The binder, a nanobody, covers a patch of helix, strand and loop on UPF0102 protein IAB91_04435 from Bacteroidales. An exposed strand edge offers backbone hydrogen bonds, and around it lie nonpolar side chains mixed with charged ones.

Target sequence: MDGKAKKKTGKEGEDEACRFLIDKGHTILERNWRSGHLEIDIISMDMDGIHFVEVKTRRPPMQGNPEESVTAGKQRRIAAAAARYLATRQGRAIGDMECMFDIISIIITGDGDKTVRYYPAAYYPVFV

Starting nanobody: EVQVVESGGGLVQPGGSLRLSCAASGFTSDVIVLAIGWYRQAPGNQHERVAIIDHKGRTNYPDSVKGRFTISRDNAKNTGYLQMNSLKSEDTAVYYCAAFVSSLSGSIYWGQGTQVTVSS

In silico complex, binder last:
């Protein structure tokens, strides 16, 4: 898959993840939020709190295990990014809320059909 | 122009009641206000969410106001209401309304704030 196709696939998957979250009652707070080298794919909010969402997008044929996890190193980076977001003016304005770290897995077929799997609170980053 | 406007703040004695209103307007017809939230900030403190209501009428409150504050909304008017009963001096703060909208690129609209003062 060349760079253009991979970028288009990622954009399609991220758009679908946002639509899925909105349908679940989430408000999208940020997309592709960055602070230095740290990045969060989607930051959203619902009745339960703030969600820091990692989006995994695949297009068949897949070259690996379809189950997705976030490596310990990436979990640490996402937790650091989340802490920085909560310290921004925007994050402070939203207030003290429970924070969850989610995964959305999206498979886009050749017909454009999308399979969405949502793993809310999929991990608890170790930073104590 | 998108506008979020609070009203209903003021001075009240402990044990009294106030009703805040939040009118959200200026959205295009394809935008849904997914949730309306009320937040407060006392001097020197962080923002605290005191109530939120979603498009389906589900609500959430922190323990500090549960049982005393009630949020409601009128979806046709995009207006939210916060009924505050049994007010305490600790409830003194500027109260802000936030409208959370259906946007793929993210949108929160904040009001200007309305002062609530609970003093004998």
């Amino acid at each position: 898959m060349d760079g253009k196709a991979k970028k288009k696939t990622g954009k399609e998957g991220e758009d679908e993840a946002c639509r899925f979250l909105i349908d679940k009652g989430h408000t999208i707070l940020e997309r592709n939020w960055r602070s230095g080298h740290l990045e969060i794919d989607i930051i959203s909010m619902d009745m339960d709190g703030i969600h820091f969402v990692e989006v995994k997008t695949r297009r068949p044929p897949m070259q690996g295990n379809p189950e997705e996890s976030v490596t310990a190193g990436k979990q640490r980076r996402i937790a650091a990014a989340a802490a920085r977001y909560l310290a921004t003016r925007q994050g402070r304005a939203i207030g003290d809320m429970e924070c969850m770290f989610d995964i959305i897995s999206i498979i886009i077929t050749g017909d454009g059909d999308k399979t969405v799997r949502y793993y809310p609170a999929a991990y608890y980053p170790v930073f104590v | 122009e998108v506008q979020v406007v609070e009203s209903g703040g003021g001075l009240v004695q402990p044990g009294g009641s106030l009703r805040l209103s939040c009118a959200a307007s200026g959205f295009t017809s394809d935008v849904i206000v997914l949730a309306i939230g009320w937040y407060r900030q006392a001097p020197g403190n962080q923002h605290e969410r005191v109530a939120i209501i979603d498009h389906k009428g589900r609500t959430n409150y922190p323990d500090s106001v549960k049982g005393r504050f009630t949020i409601s909304r009128d979806n046709a008017k995009n207006t939210g209401y916060l009924q505050m009963n049994s007010l305490k001096s600790e409830d003194t703060a500027v109260y802000y309304c936030a409208a959370f909208v259906s946007s793929l690129s993210g949108s929160i609209y904040w009001g200007q704030g309305t002062q609530v003062t609970v003093s004998s």

Numbering is sequential along each chain and follows no antibody scheme. At the start, the binder's CDR3 pairs with the target strand at Ile28, CDR2 covers target Met47, and the framework meets target Ala93 and Ile94. Every structure and binding outcome here is a prediction, with no measurement behind it. Each step makes one mutation in the parent sequence, meaning the best design so far.

## Step 1: S107R

Binder Ser107, in CDR3, forms a backbone-to-backbone hydrogen bond with target Ile28. Swapped into the parent sequence, S107R is predicted to impair binding and is dropped. The variant has no reliable pose, but a bulky arginine may keep the two backbones from approaching closely.

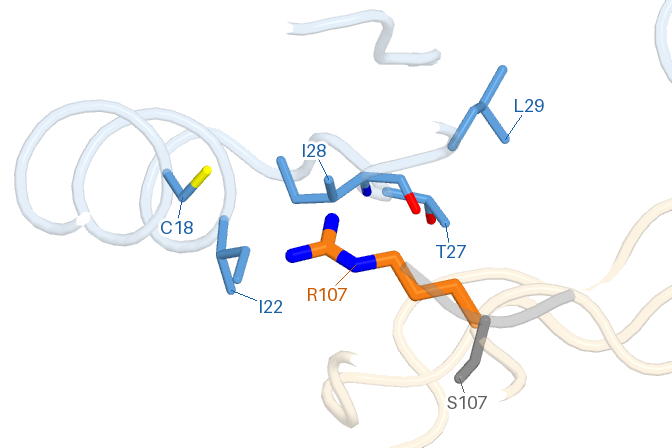
S107R overlaid on the parent's pose near target Thr27, Ile28 and Leu29, with the old side chain gray, the new one orange and target residues blue. Dashes in these pictures mark polar contacts in a single prediction; a bond that most other predictions lack is treated as absent in the text.

## Step 2: R58G

Arg58 in CDR2 only grazes target Lys24 and Met47. R58G pushes predicted binding downward, so arginine stays. Such light contacts do not explain the loss, and the new pose is uncertain. Glycine may make the loop too flexible.

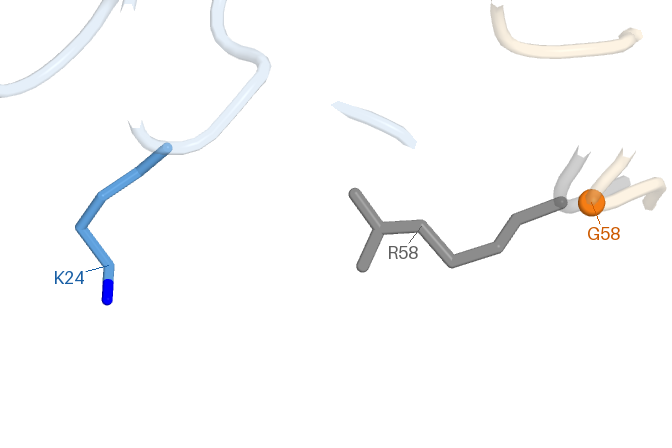
R58G beside target Lys24.

## Step 3: L104R

Leu104 in CDR3 rests against target Cys18 and Arg19, and its backbone hydrogen-bonds to target Arg31. Carrying L104R, the nanobody is expected to bind more weakly than the parent sequence, which is retained. No dependable pose emerges, though a positive charge plausibly sits poorly between two target arginines.

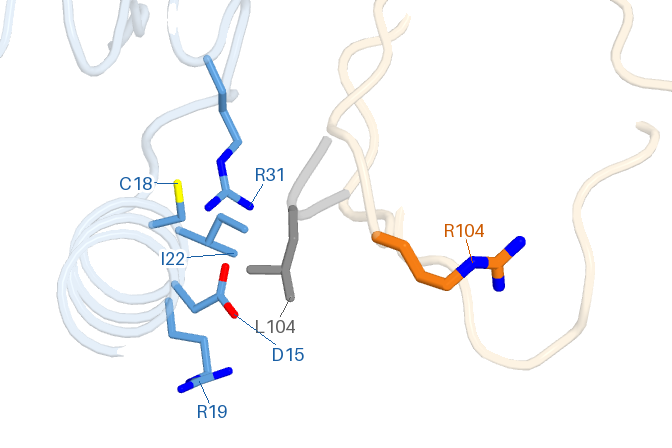
L104R overlaid on the parent's pose near target Cys18, Arg19 and Arg31.

## Step 4: L34F

Leu34 in CDR1 brushes target Ile22, His26 and Thr27. Introducing L34F lowers the computed affinity, and the mutation is set aside. Its contacts cannot be assigned, but there may be too little room for a rigid ring.

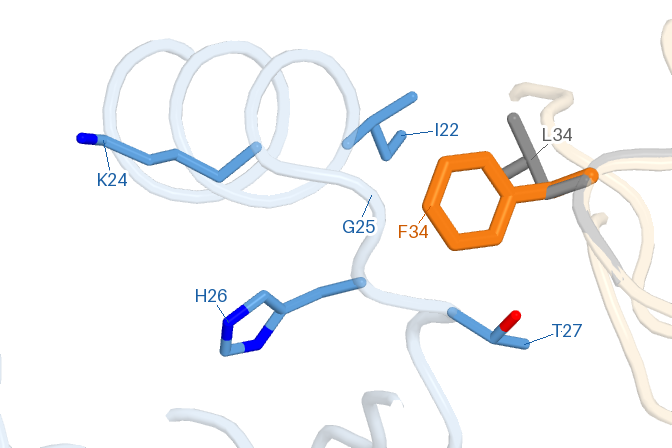
L34F overlaid on the parent's pose near target Ile22, His26 and Thr27.

## Step 5: F100Y

Phe100 in CDR3 lies against target Thr27 and Met45. The predicted change in binding for F100Y is a decrease, so phenylalanine remains. The pose is unresolved. Tyrosine adds only a hydroxyl, which may be costly to bury without a hydrogen-bond partner.

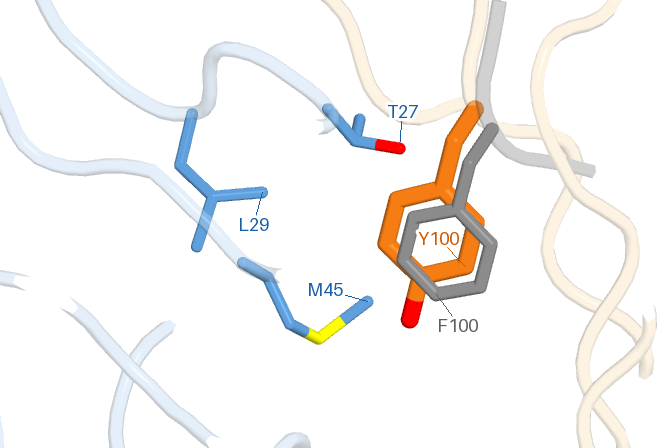
F100Y with target Thr27, Leu29 and Met45.

## Step 6: F100I

This mutation replaces the same ring, over target Thr27 and Met45, with a branched aliphatic side chain. In the parent sequence, F100I severely impairs modelled binding and is discarded. There is again no trustworthy pose. Hydrophobicity alone seems insufficient, and the ring's reach and flat shape probably matter.

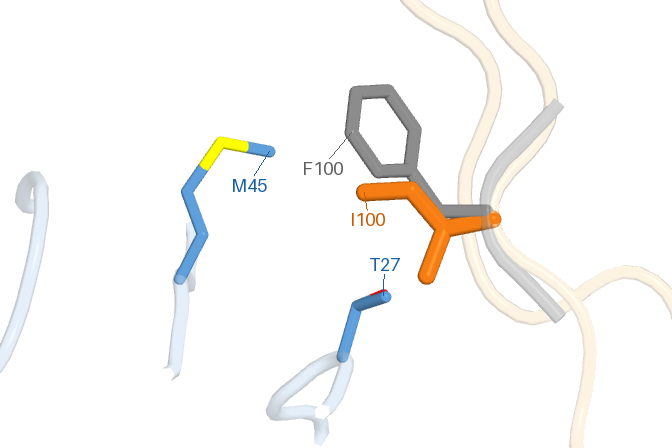
F100I overlaid on the parent's pose near target Thr27 and Met45.

## Step 7: L104V

Valine shortens binder Leu104, which contacts target Cys18 and Arg19. L104V sends predicted binding down and is not kept. The variant cannot be placed with confidence, but valine may fall short of the target helix.

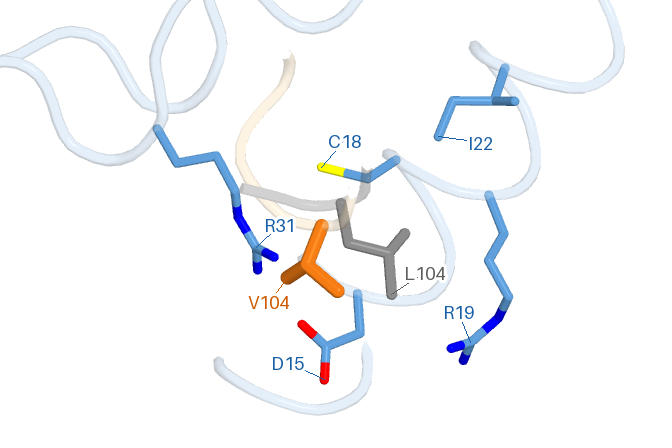
L104V overlaid on the parent's pose near target Cys18, Arg19 and Ile22.

## Step 8: D54M

Asp54 in CDR2 sits against target Met47. With D54M, the nanobody is predicted to bind far more weakly, and the parent sequence stands. No clear pose explains this. Aspartate often stabilizes turns by bonding to nearby backbone, a role that methionine could not fill.

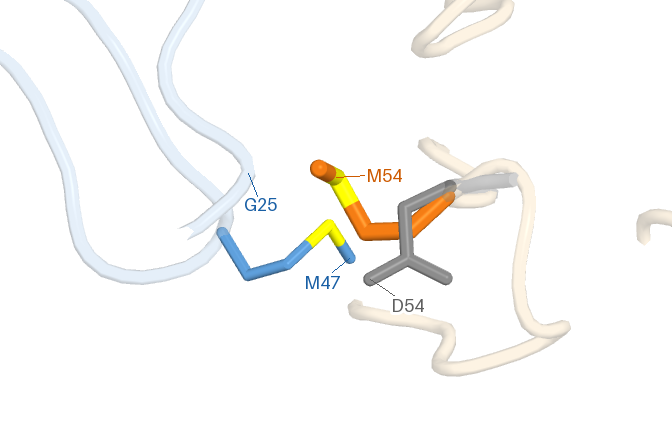
D54M overlaid on the parent's pose near target Gly25 and Met47.

## Step 9: S105G

Ser105 in CDR3 makes only glancing contact with target Arg31. Introducing S105G reduces the expected affinity, so serine stays. The resulting geometry is uncertain. Glycine could loosen the loop that positions binder Leu104 and Ser107.

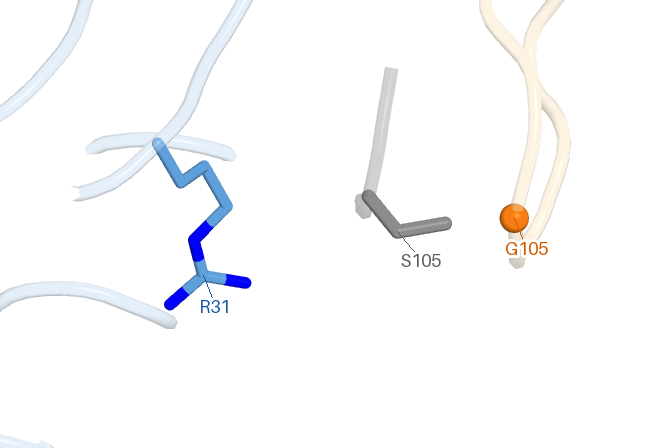
S105G overlaid on the parent's pose near target Arg31.

## Step 10: L104I

Binder Leu104, against target Cys18 and Arg19, is exchanged for its isomer. The computed effect of L104I is a loss of binding, and leucine is retained. The new contacts are unclear, but with size unchanged, branching closer to the backbone is the likely difficulty.

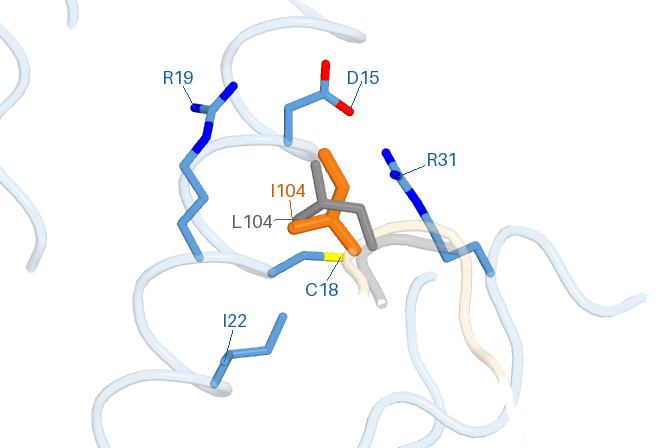
L104I with target Cys18, Arg19 and Ile22.

## Step 11: L104H

Histidine puts a polar ring where binder Leu104 meets target Cys18 and Arg19. Placed in the parent sequence, L104H weakens predicted binding and is dropped. No firm pose is available, though the ring may match this site in neither shape nor polarity.

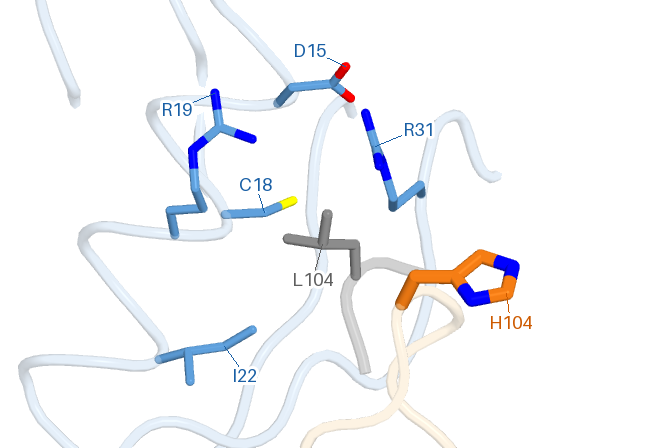
L104H overlaid on the parent's pose near target Cys18, Arg19 and Arg31.

## Step 12: R58Q

Glutamine removes the charge of binder Arg58, which skims target Lys24 and Met47. R58Q leaves modelled binding about where it was and is not carried forward. Gln58 still brushes Met47, while binder Ile108 loses its packing against target Ile94. Set beside R58G, this suggests that having a side chain here matters more than having a charge.

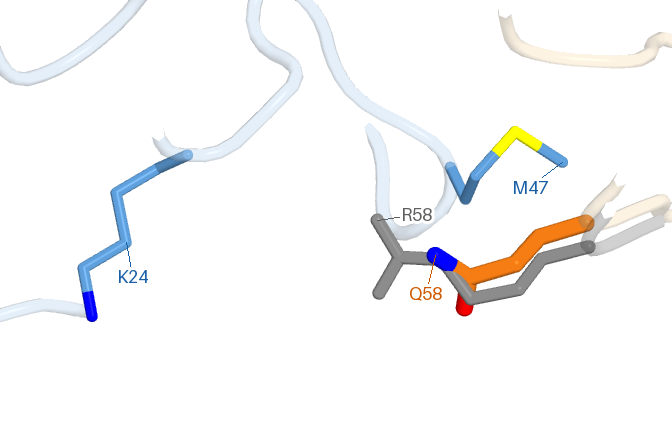
R58Q with target Lys24 and Met47.

## Step 13: V101P

Val101 in CDR3 lightly touches target Thr27. Carrying V101P, the nanobody is predicted to be a far stronger binder, and it becomes the parent sequence. Pro101 only grazes target Thr27 and Ile28. Elsewhere, binder Tyr39 gains contact with target Ala93, and binder Ile108 loses contact with target Ile94. These small shifts hardly explain so large a gain. Proline restricts the backbone and may hold CDR3 in a shape suited to the target strand.

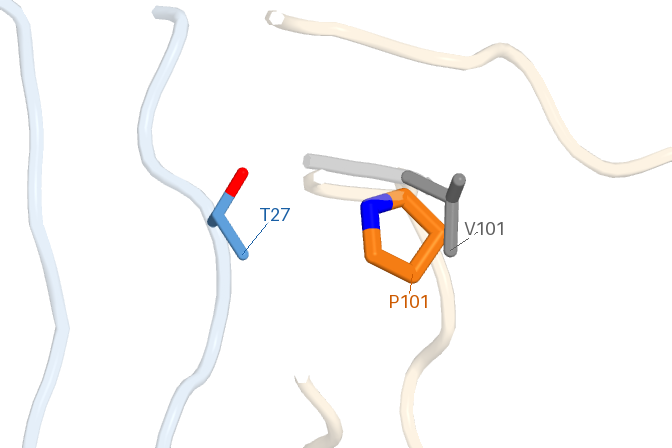
V101P beside target Thr27.

## Step 14: I108V

In the new parent sequence, Ile108 of CDR3 leans on target Leu29 and Gln90. Introducing I108V raises the predicted affinity, and the mutation is kept. Val108 retains the Gln90 contact but gives up Leu29, while framework Trp110 gains a hydrogen bond to Gln90. The smaller side chain may let this part of the binder settle against the target helix.

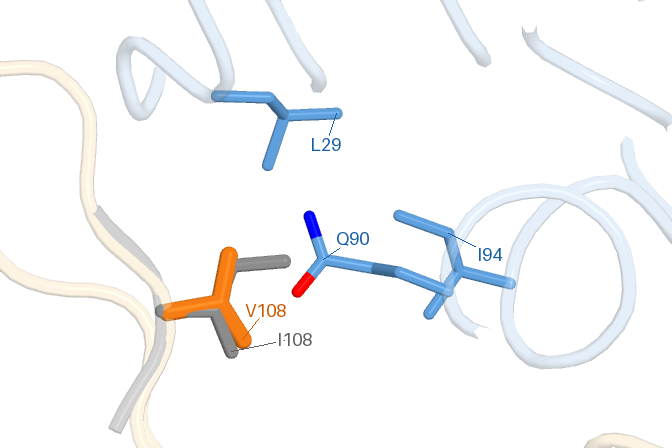
I108V with target Leu29, Gln90 and Ile94.

## Step 15: T59I

Thr59 in CDR2 has marginal contact with target Met47. The predicted change for T59I is essentially none, so threonine stays. Ile59 remains just as peripheral, which may be why its added hydrophobicity counts for little. A salt bridge appears between binder Arg58 and target Asp48 without evident net benefit.

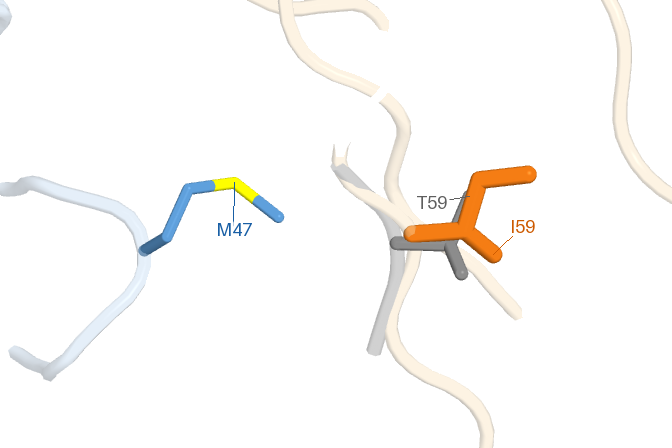
T59I beside target Met47.

## Step 16: L104Q

Binder Leu104 now nestles against target Cys18, Arg19 and Ile22, with its backbone bonded to target Arg31. Swapped into the parent sequence, L104Q impairs computed binding and is discarded. Gln104 keeps Cys18 and Ile22 but loses both the Arg19 packing and the Arg31 bond. Together, the substitutions here suggest that the site prefers leucine for both its shape and its nonpolar character.

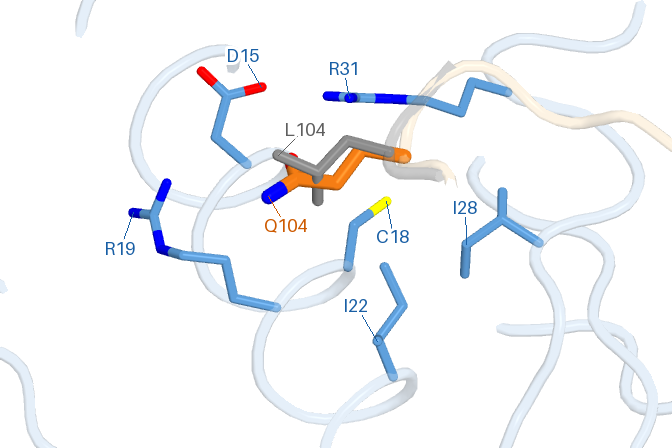
L104Q with target Cys18, Arg19, Ile22 and Arg31.

## Step 17: A35M

Ala35 in CDR1 has no consistent contact with the target. A35M pushes predicted binding upward and joins the parent sequence. Met35 reaches target Met45, Asp46 and Met47. Binder Leu34 also gains contact with target Gly25, and binder Ile52 with target Met97. The long, flexible side chain probably fills space that alanine leaves empty.

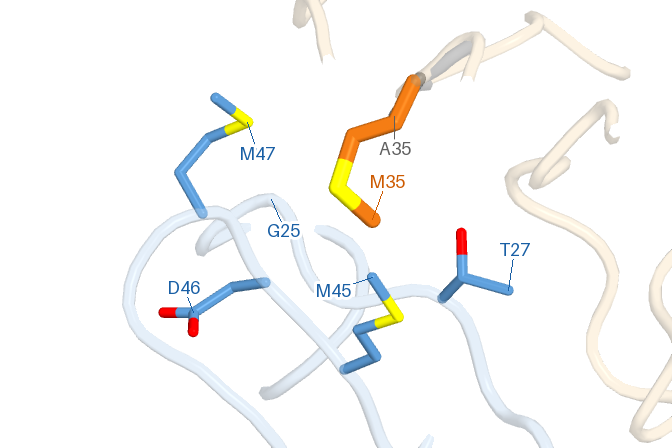
A35M with target Met45, Asp46 and Met47.

## The resulting design

The best design carries V101P, I108V and A35M, and is predicted to bind far better than the starting nanobody, with a confidently modelled interface.

Final sequence: EVQVVESGGGLVQPGGSLRLSCAASGFTSDVIVLMIGWYRQAPGNQHERVAIIDHKGRTNYPDSVKGRFTISRDNAKNTGYLQMNSLKSEDTAVYYCAAFPSSLSGSVYWGQGTQVTVSS

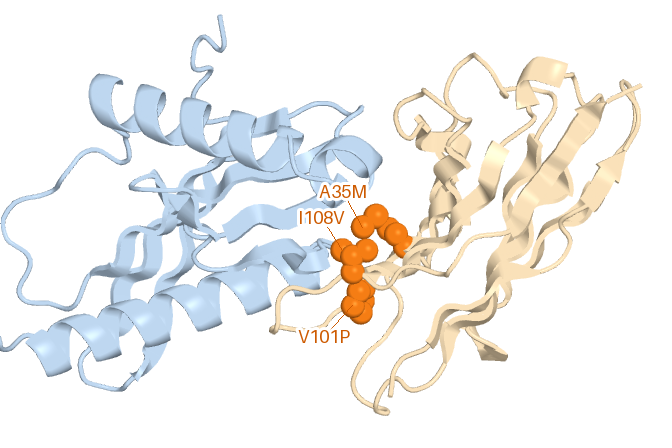
The final complex, with the target pale blue, the binder pale orange and the side chains of A35M, V101P and I108V as orange spheres.

The predictions favor a CDR3 that follows the target strand, with backbone hydrogen bonds from binder Phe100 and Pro101 to target Thr27, and from binder Ser107 to target Ile28. In this loop they favor phenylalanine at 100, over target Leu29, Met45 and Ile94, and leucine at 104, against target Cys18, Arg19 and Ile22. They also prefer a rigid proline at 101 and a compact valine at 108. Beyond CDR3, methionine at 35 reaches the target's Met45 to Met47 stretch, while binder Ile52, Asp54 and Arg58 gather around Met47. Framework Tyr39, His47 and Trp110, which no step varies, cover the target helix around Ala93.

The same predictions argue against glycine at binder positions 58 and 105, phenylalanine at 34, arginine at 107 and every tested replacement of Phe100 or Leu104. The largest predicted losses come from trading the ring at 100 for isoleucine and the aspartate at 54 for methionine, so a nonpolar side chain seems to help only where its shape suits the site.